# Mutations in a minibinder against RNA polymerase subunit Rpo4

The target is DNA-directed RNA polymerase subunit Rpo4 from a Candidatus Bathyarchaeota archaeon.

Target sequence: MRKILKSEEVTLAHVKKVIEELLENSELDYMQQITLDYISKFVKIDFKSAEDLLNKLIKEFNLERHIAVQIVNILPKTIEELRTITQQSKKVKDDDLNKILQRILETIST

Starting binder sequence: SVLEEFSRQLESLLEAYEEGRISAERFAEEAEELAERFREEVRESGEPDPELLLRLFPTEVAQALWRIIEQ

In silico complex, binder last:
Amino acid sequence: MRKILKSEEVTLAHVKKVIEELLENSELDYMQQITLDYISKFVKIDFKSAEDLLNKLIKEFNLERHIAVQIVNILPKTIEELRTITQQSKKVKDDDLNKILQRILETIST
Amino acid sequence: SVLEEFSRQLESLLEAYEEGRISAERFAEEAEELAERFREEVRESGEPDPELLLRLFPTEVAQALWRIIEQ
Repeated sequence: MRKILKSEEVTLAHVKKVIEELLENSELDYMQQITLDYISKFVKIDFKSAEDLLNKLIKEFNLERHIAVQIVNILPKTIEELRTITQQSKKVKDDDLNKILQRILETIST
Repeated sequence: SVLEEFSRQLESLLEAYEEGRISAERFAEEAEELAERFREEVRESGEPDPELLLRLFPTEVAQALWRIIEQ
């Protein structure tokens, strides 16, 4: 199985920022434009908030980067959703799930 | 599972693009349609936790689109 279900090493908020910066300097080509349009439908938080959450997930909870990126892209709102995302992790500790969820909810509320 | 089937079909589309059988534009059209079909299946299926999957499918398509354009 390819990496379709694995997150890339950057969040979609990061991708959106990269493409928006390209637009500031030139017109986007067709594929860049449809990618920006599609991402804009689903990206819920700004780049700075996404990067702050990503860094906390990795540094504070020692999560694998691809899991942390997936969490930031999806923003699970319940323990059950968070468990579904983290079940593939070899590093996450069950005792940390409530704290992780709290960090996610703090990011959404700002 | 529904997620495994979605992943298999999206991977098949990526392979078709990588092998030159379809264009990047055709990939985008088919991948977006794939995500919507699976979202409809989840809404109709009575899955116990559909909300996560509804958000996950478009996320995976968006990541695939980015992988195509960053090349």

All structures and binding effects here are computed rather than measured, and experiments could show otherwise.

1. With Glu32→Tyr and Ile69→Phe in the binder, predicted affinity falls sharply. Tyr32, on the second helix, keeps the glutamate's contact with target Tyr38 and adds target Ile34. Phe69, on the third, meets target Met31, Gln32 and Thr35, as the isoleucine does, while binder Leu65 loses target Tyr38. The added bulk may disturb the fit, though neither mutation can be singled out. The starting sequence remains the working design.

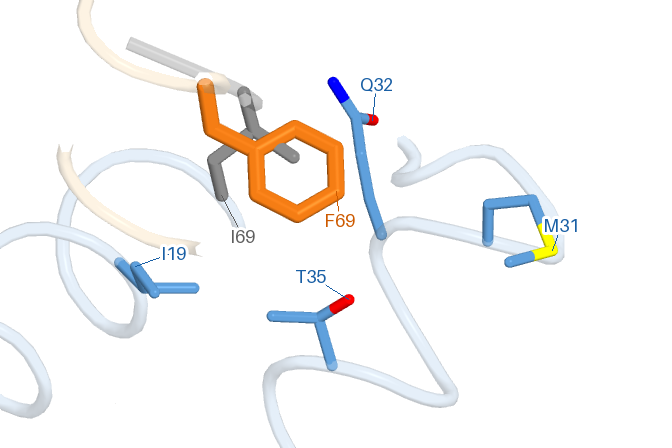
Ile69→Phe with target Ile19, Met31, Gln32 and Thr35, with the old side chain in gray, the new one in orange and target residues in blue. Dashes in these pictures mark polar contacts in a single prediction; the description keeps to bonds found in a majority of the models.

2. The pair Leu52→Phe and Pro58→Ala, both on the third helix, is computed to be favorable. Phe52 retains the leucine's packing against target Glu81, Thr84 and Ile85 and extends to Ile74, plausibly covering this partly hydrophobic patch more fully. Ala58 lies against target Tyr38 and Phe42, as the proline does. Nearby, binder Ala62 gains target Phe42, and binder Gln63 forms a hydrogen bond with target Gln70. Both mutations enter the working design and share the credit.

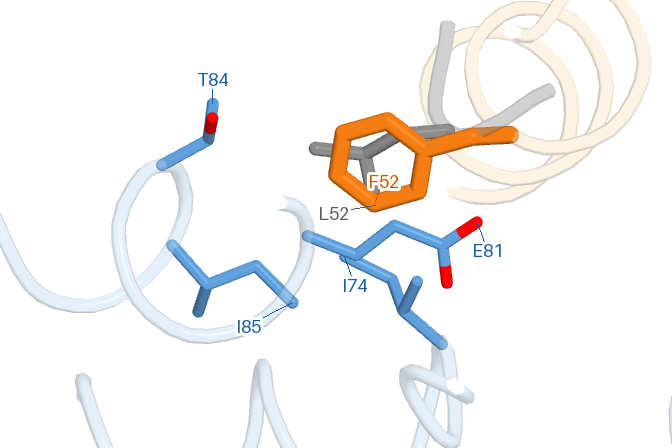
Leu52→Phe with target Ile74, Glu81, Thr84 and Ile85.

3. Predicted affinity falls when Glu18→Arg is combined with Ala62→Val. Binder position 18, on the first helix, has no lasting target contact in either form. Ala62 sits against target Leu12, Tyr38 and Phe42; valine trades Phe42 for Ile39, and binder Leu65 loses target Tyr38. A branched side chain may be too large for this spot, although the charge reversal at 18 could also contribute. Neither mutation is kept.

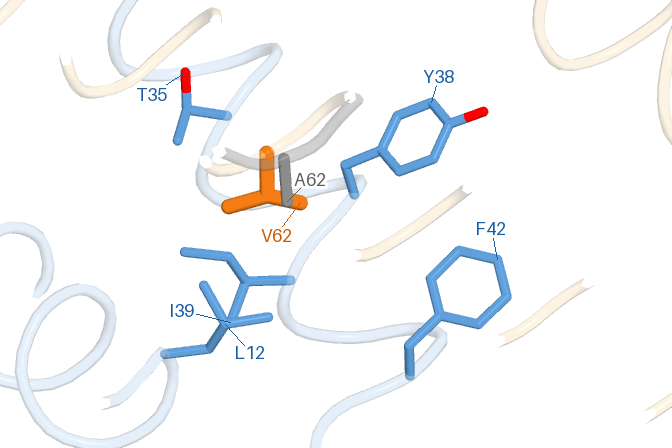
Ala62→Val with target Leu12, Thr35, Tyr38, Ile39 and Phe42.

4. A candidate carrying Leu56→Phe and Val61→Glu is computed to be strongly unfavorable. Phe56 rests on target Ile74, like the leucine. Glu61 stays against target Tyr38 and hydrogen-bonds to it, but binder Leu65 loses that tyrosine and binder Gln63 loses its bond to target Gln70. Replacing a nonpolar contact with a partly buried charge may cost more than the new bond returns, or the ring at 56 may fit poorly. The working design stands.

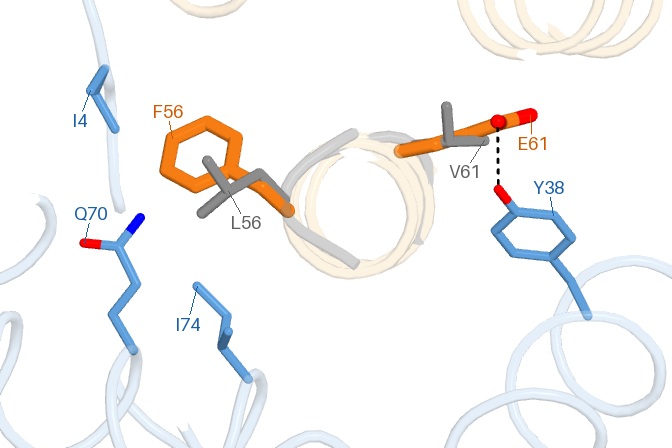
Leu56→Phe and Val61→Glu with target Ile4, Tyr38, Gln70 and Ile74.

5. Arg55→Asp together with Leu65→Phe lowers predicted affinity. Binder Arg55, despite lying near the positive charge of target Lys77, forms a salt bridge with target Glu81 and a hydrogen bond to the backbone of target Ile74. Aspartate gives up both and pairs with target Lys44 instead. Phe65 adds target Met31 and Ile34 to the leucine's Thr35 and Tyr38. Loss of the arginine's anchoring is a likely cause, though ring bulk is not excluded. The candidate is dropped.

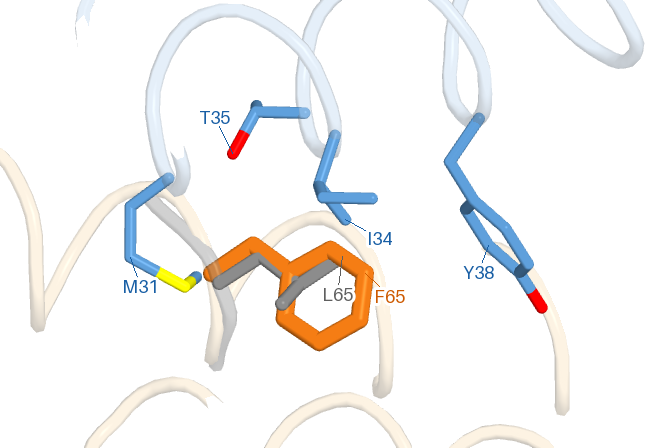
Leu65→Phe with target Met31, Ile34, Thr35 and Tyr38.

6. With Glu32→Leu and Glu70→Gln, predicted affinity rises. In the working design, binder Glu32 only grazes target Ile34, whereas leucine packs against target Tyr38, giving its ring a nonpolar neighbor. At the binder's C-terminal end, Gln70 gives up the glutamate's contact with target Lys6 and brushes Lys3, Ile4 and Leu5, while binder Trp66 gains packing on target Leu5. Either improvement in hydrophobic contact could account for the result. Both mutations join the working design.

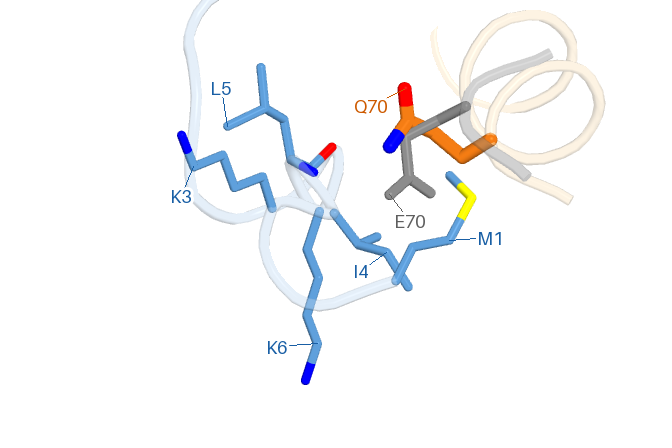
Glu70→Gln with target Met1, Lys3, Ile4, Leu5 and Lys6.

7. Leu56→Gln and Thr59→Val leave predicted affinity essentially unchanged. Gln56 makes only glancing contact with target Ile74 and Thr84, in place of the leucine's packing on Ile74. Val59, similar in shape to threonine, keeps target Leu12 and Asn73 but loses Ile74. These contacts with Ile74 appear dispensable, perhaps because binder Phe52 also covers it. The candidate is not adopted.

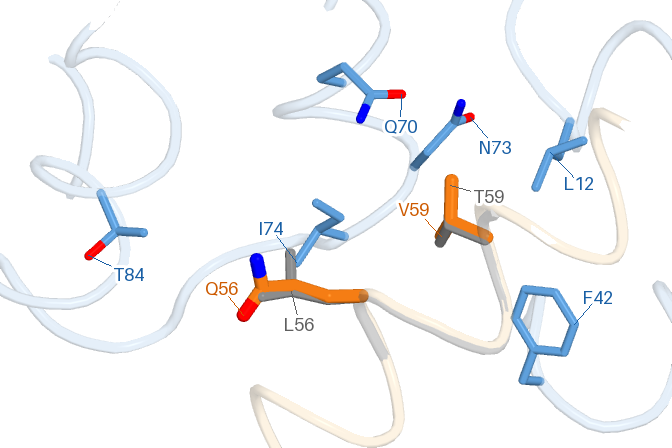
Thr59→Val and Leu56→Gln with target Leu12, Phe42, Gln70, Asn73, Ile74 and Thr84.

8. The combination of Ala35→Val and Asp49→Tyr is computed to be neutral. On the second helix, Val35 turns a marginal contact with target Tyr38 into real packing. In the following loop, Tyr49 removes the aspartate's like-charge approach to target Glu81, but also its packing there, and merely skims target Glu80. Binder Ala62 loses target Phe42, so gains and losses may cancel. The working design is retained.

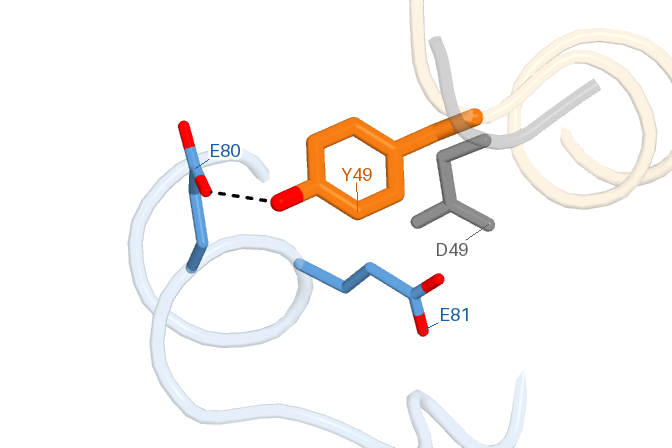
Asp49→Tyr with target Glu80 and Glu81.

9. Predicted affinity holds steady with Glu44→Ala and Ile68→Val. Binder position 44 makes no persistent contact with the target before or after. Val68 packs on target Met31, which the isoleucine scarcely reaches, but this contact seems too peripheral to matter. Neither mutation is carried forward.

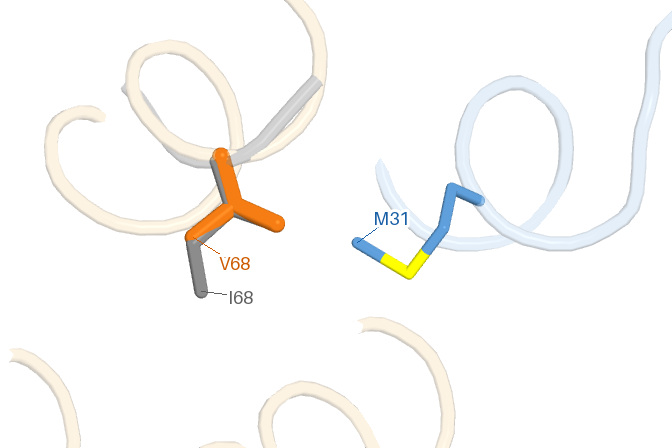
Ile68→Val with target Met31.

10. Gln63→Glu with Ile69→Val produces no clear change in predicted affinity. Glu63 preserves the packing on target Ser7 and the hydrogen bond to target Gln70, and adds a bond to target Asn73. Val69 still meets target Met31, Gln32 and Thr35, suggesting that a smaller aliphatic side chain suffices. The extra bond brings no evident net benefit, and the working design stays as it is.

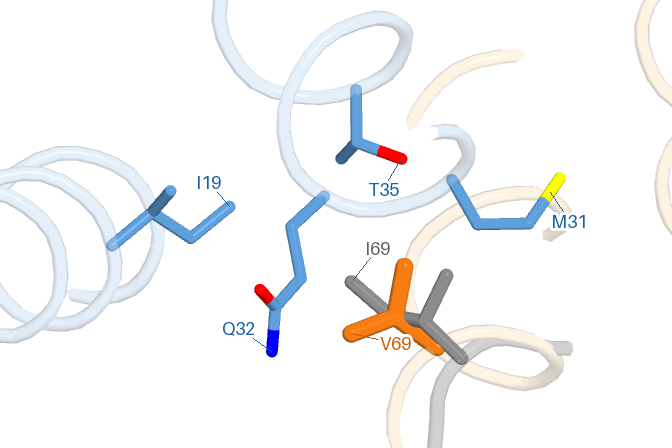
Ile69→Val with target Ile19, Met31, Gln32 and Thr35.

11. Introducing Glu25→Lys and Leu56→Arg has little effect on predicted affinity. Lys25, on the second helix, lies against target Tyr30, and Arg56 against target Ile74, just as their predecessors do. The long aliphatic stems probably supply the packing while the charges remain exposed to solvent. The candidate is set aside.

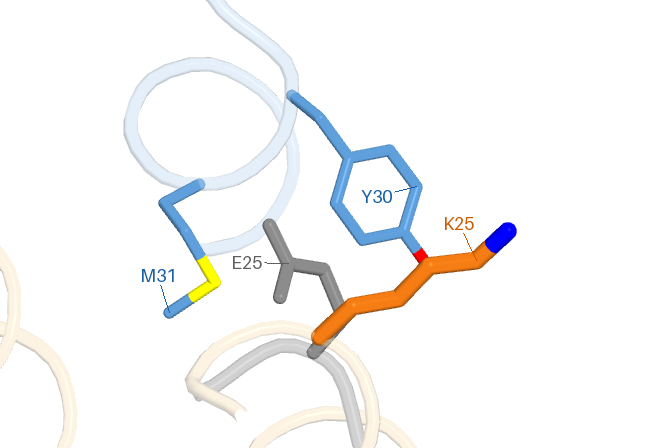
Glu25→Lys with target Tyr30 and Met31.

12. Glu25→Val paired with Gln70→Met is computed to be unfavorable. Val25 maintains contact with target Tyr30, but Met70 loses the glutamine's light touch on target Lys3, Ile4 and Leu5. Binder Trp66 gains target Val18 yet loses both its packing on target Leu5 and its hydrogen bond to that residue's backbone, and binder Gln63 leaves target Ser7. A looser hold on the target's N-terminal segment may explain the decline. Both mutations are discarded.

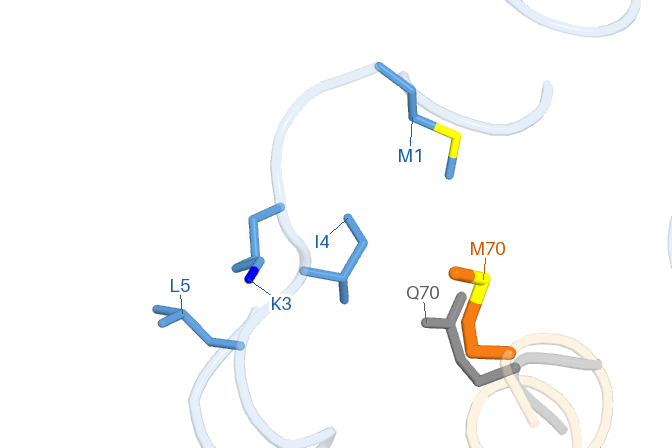
Gln70→Met with target Met1, Lys3, Ile4 and Leu5.

13. With Leu32→Phe and Ile69→Leu, predicted affinity is about level. Phe32 touches target Ile34 as well as Tyr38, and Leu69 keeps target Met31, Gln32 and Thr35, while binder Ala62 loses target Phe42. An aromatic ring is thus tolerated at binder position 32, which hints that Phe69 is the greater problem in candidate 1. The working design is unchanged.

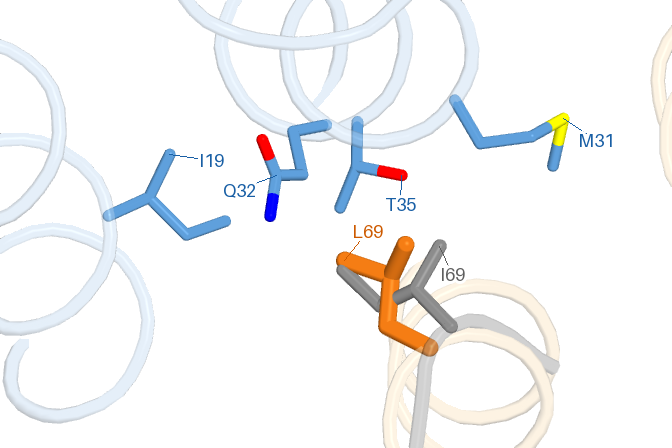
Ile69→Leu with target Ile19, Met31, Gln32 and Thr35.

14. The computed effect of Glu29→Asp and Ala58→Ile is negligible. Asp29 hydrogen-bonds to target Tyr30, which the glutamate hardly touches. Ile58 keeps target Phe42 and exchanges packing on target Tyr38 for a hydrogen bond from its own backbone. However, binder Ala62 loses target Phe42 and binder Leu65 loses target Tyr38, possibly offsetting the new bonds. Neither mutation is taken up.

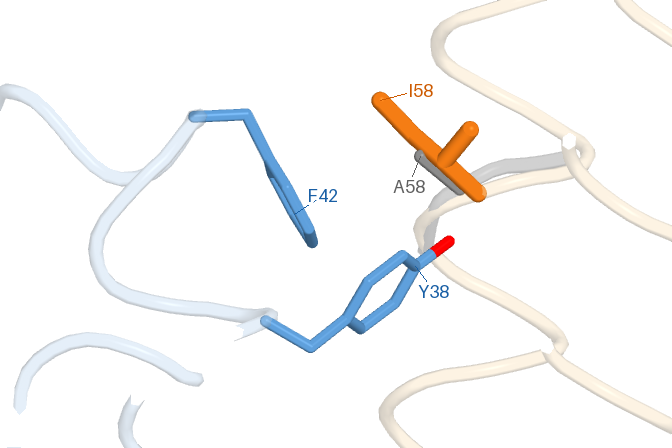
Ala58→Ile with target Tyr38 and Phe42.

15. Thr59→Leu and Glu60→Tyr together reduce predicted affinity. Leu59 adds target Leu5 to the threonine's Leu12, Asn73 and Ile74, and Tyr60 also reaches target Leu5 from a position with no previous steady contact. Meanwhile, binder Trp66 loses its packing and backbone hydrogen bond at target Leu5, and binder Gln63 loses its bond to target Gln70. The larger side chains seem to displace more useful interactions than they create. The candidate is not kept.

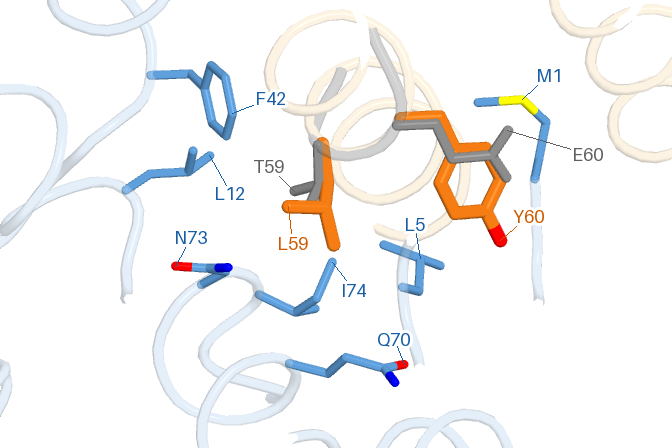
Thr59→Leu and Glu60→Tyr with target Met1, Leu5, Leu12, Phe42, Gln70, Asn73 and Ile74.

16. A candidate with Leu65→Met and Ile69→Thr roughly matches the working design in predicted affinity. The flexible Met65 keeps target Thr35 and Tyr38 and adds Ile34. Thr69 still packs on target Met31 and Gln32, and hydrogen-bonds to the Met31 backbone and to Thr35. These bonds may compensate for its smaller nonpolar surface. The working design is left in place.

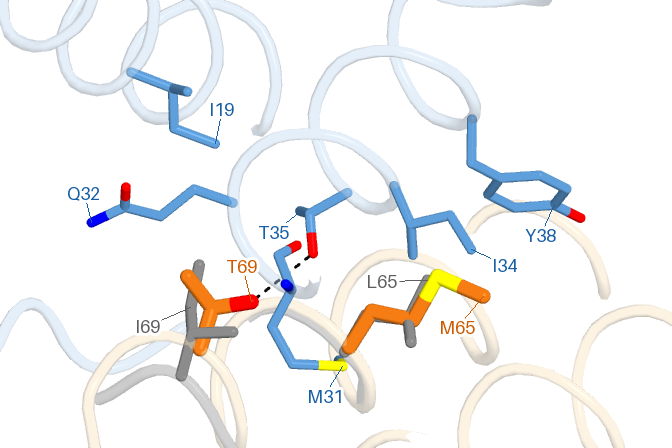
Ile69→Thr and Leu65→Met with target Ile19, Met31, Gln32, Ile34, Thr35 and Tyr38.

17. With Phe52→Met and Ile69→Phe, predicted affinity falls steeply. Met52 reaches the same target residues as the phenylalanine: Ile74, Glu81, Thr84 and Ile85. Phe69 keeps target Gln32 but leaves Met31 and Thr35 for Ile19 and Leu22, and binder Gln63 loses its bond to target Gln70. Both candidates with Phe69 fare badly, whereas valine, leucine and threonine are tolerated, suggesting that the ring is too bulky. Losing the ring at 52 may add to the cost. The candidate is rejected.

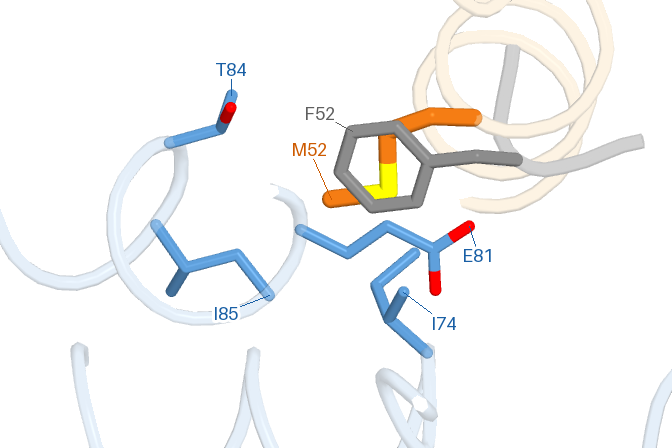
Phe52→Met with target Ile74, Glu81, Thr84 and Ile85.

The best design overall is candidate 6, which carries Glu32→Leu, Leu52→Phe, Pro58→Ala and Glu70→Gln. Its predicted affinity exceeds that of the starting binder, and its interface is modelled with confidence.

Final binder sequence: SVLEEFSRQLESLLEAYEEGRISAERFAEEALELAERFREEVRESGEPDPEFLLRLFATEVAQALWRIIQQ

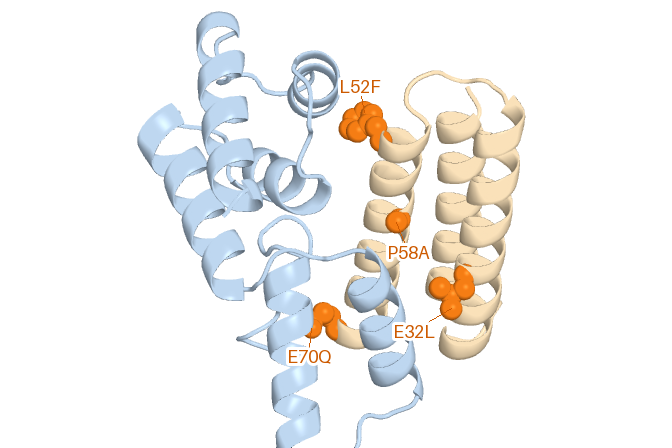
The whole final complex, with the target in pale blue, the binder in pale orange and side chains that differ from the start as orange spheres.

The predictions favor a binder whose third helix carries most of the interface, supported by the second. Because mutations come in pairs, the preferences at individual positions are inferences. At one end, they favor binder Phe52 over target Ile74, Thr84 and Ile85, with binder Arg55 bonding to target Glu81 and the Ile74 backbone. In the middle, around target Leu12, Tyr38 and Phe42, the binder does best with alanine at 62, threonine or valine at 59, and nonpolar side chains at 32, 58, 61 and 65. At the other end, they favor binder Trp66 against target Leu5, Val15 and Ile19, a compact side chain at 69 facing target Met31 and Thr35, and glutamine at 70. Glutamine or glutamate at binder position 63 supplies the hydrogen bond to target Gln70.

The predictions argue most consistently against phenylalanine at binder position 69. They also disfavor, less certainly, an acidic residue at 55 or 61, extra bulk at 59, 60 or 62, and changes that pull binder Trp66 off target Leu5. Binder positions 25 and 56 accept long charged side chains, and extra peripheral contacts or hydrogen bonds bring no clear predicted gain.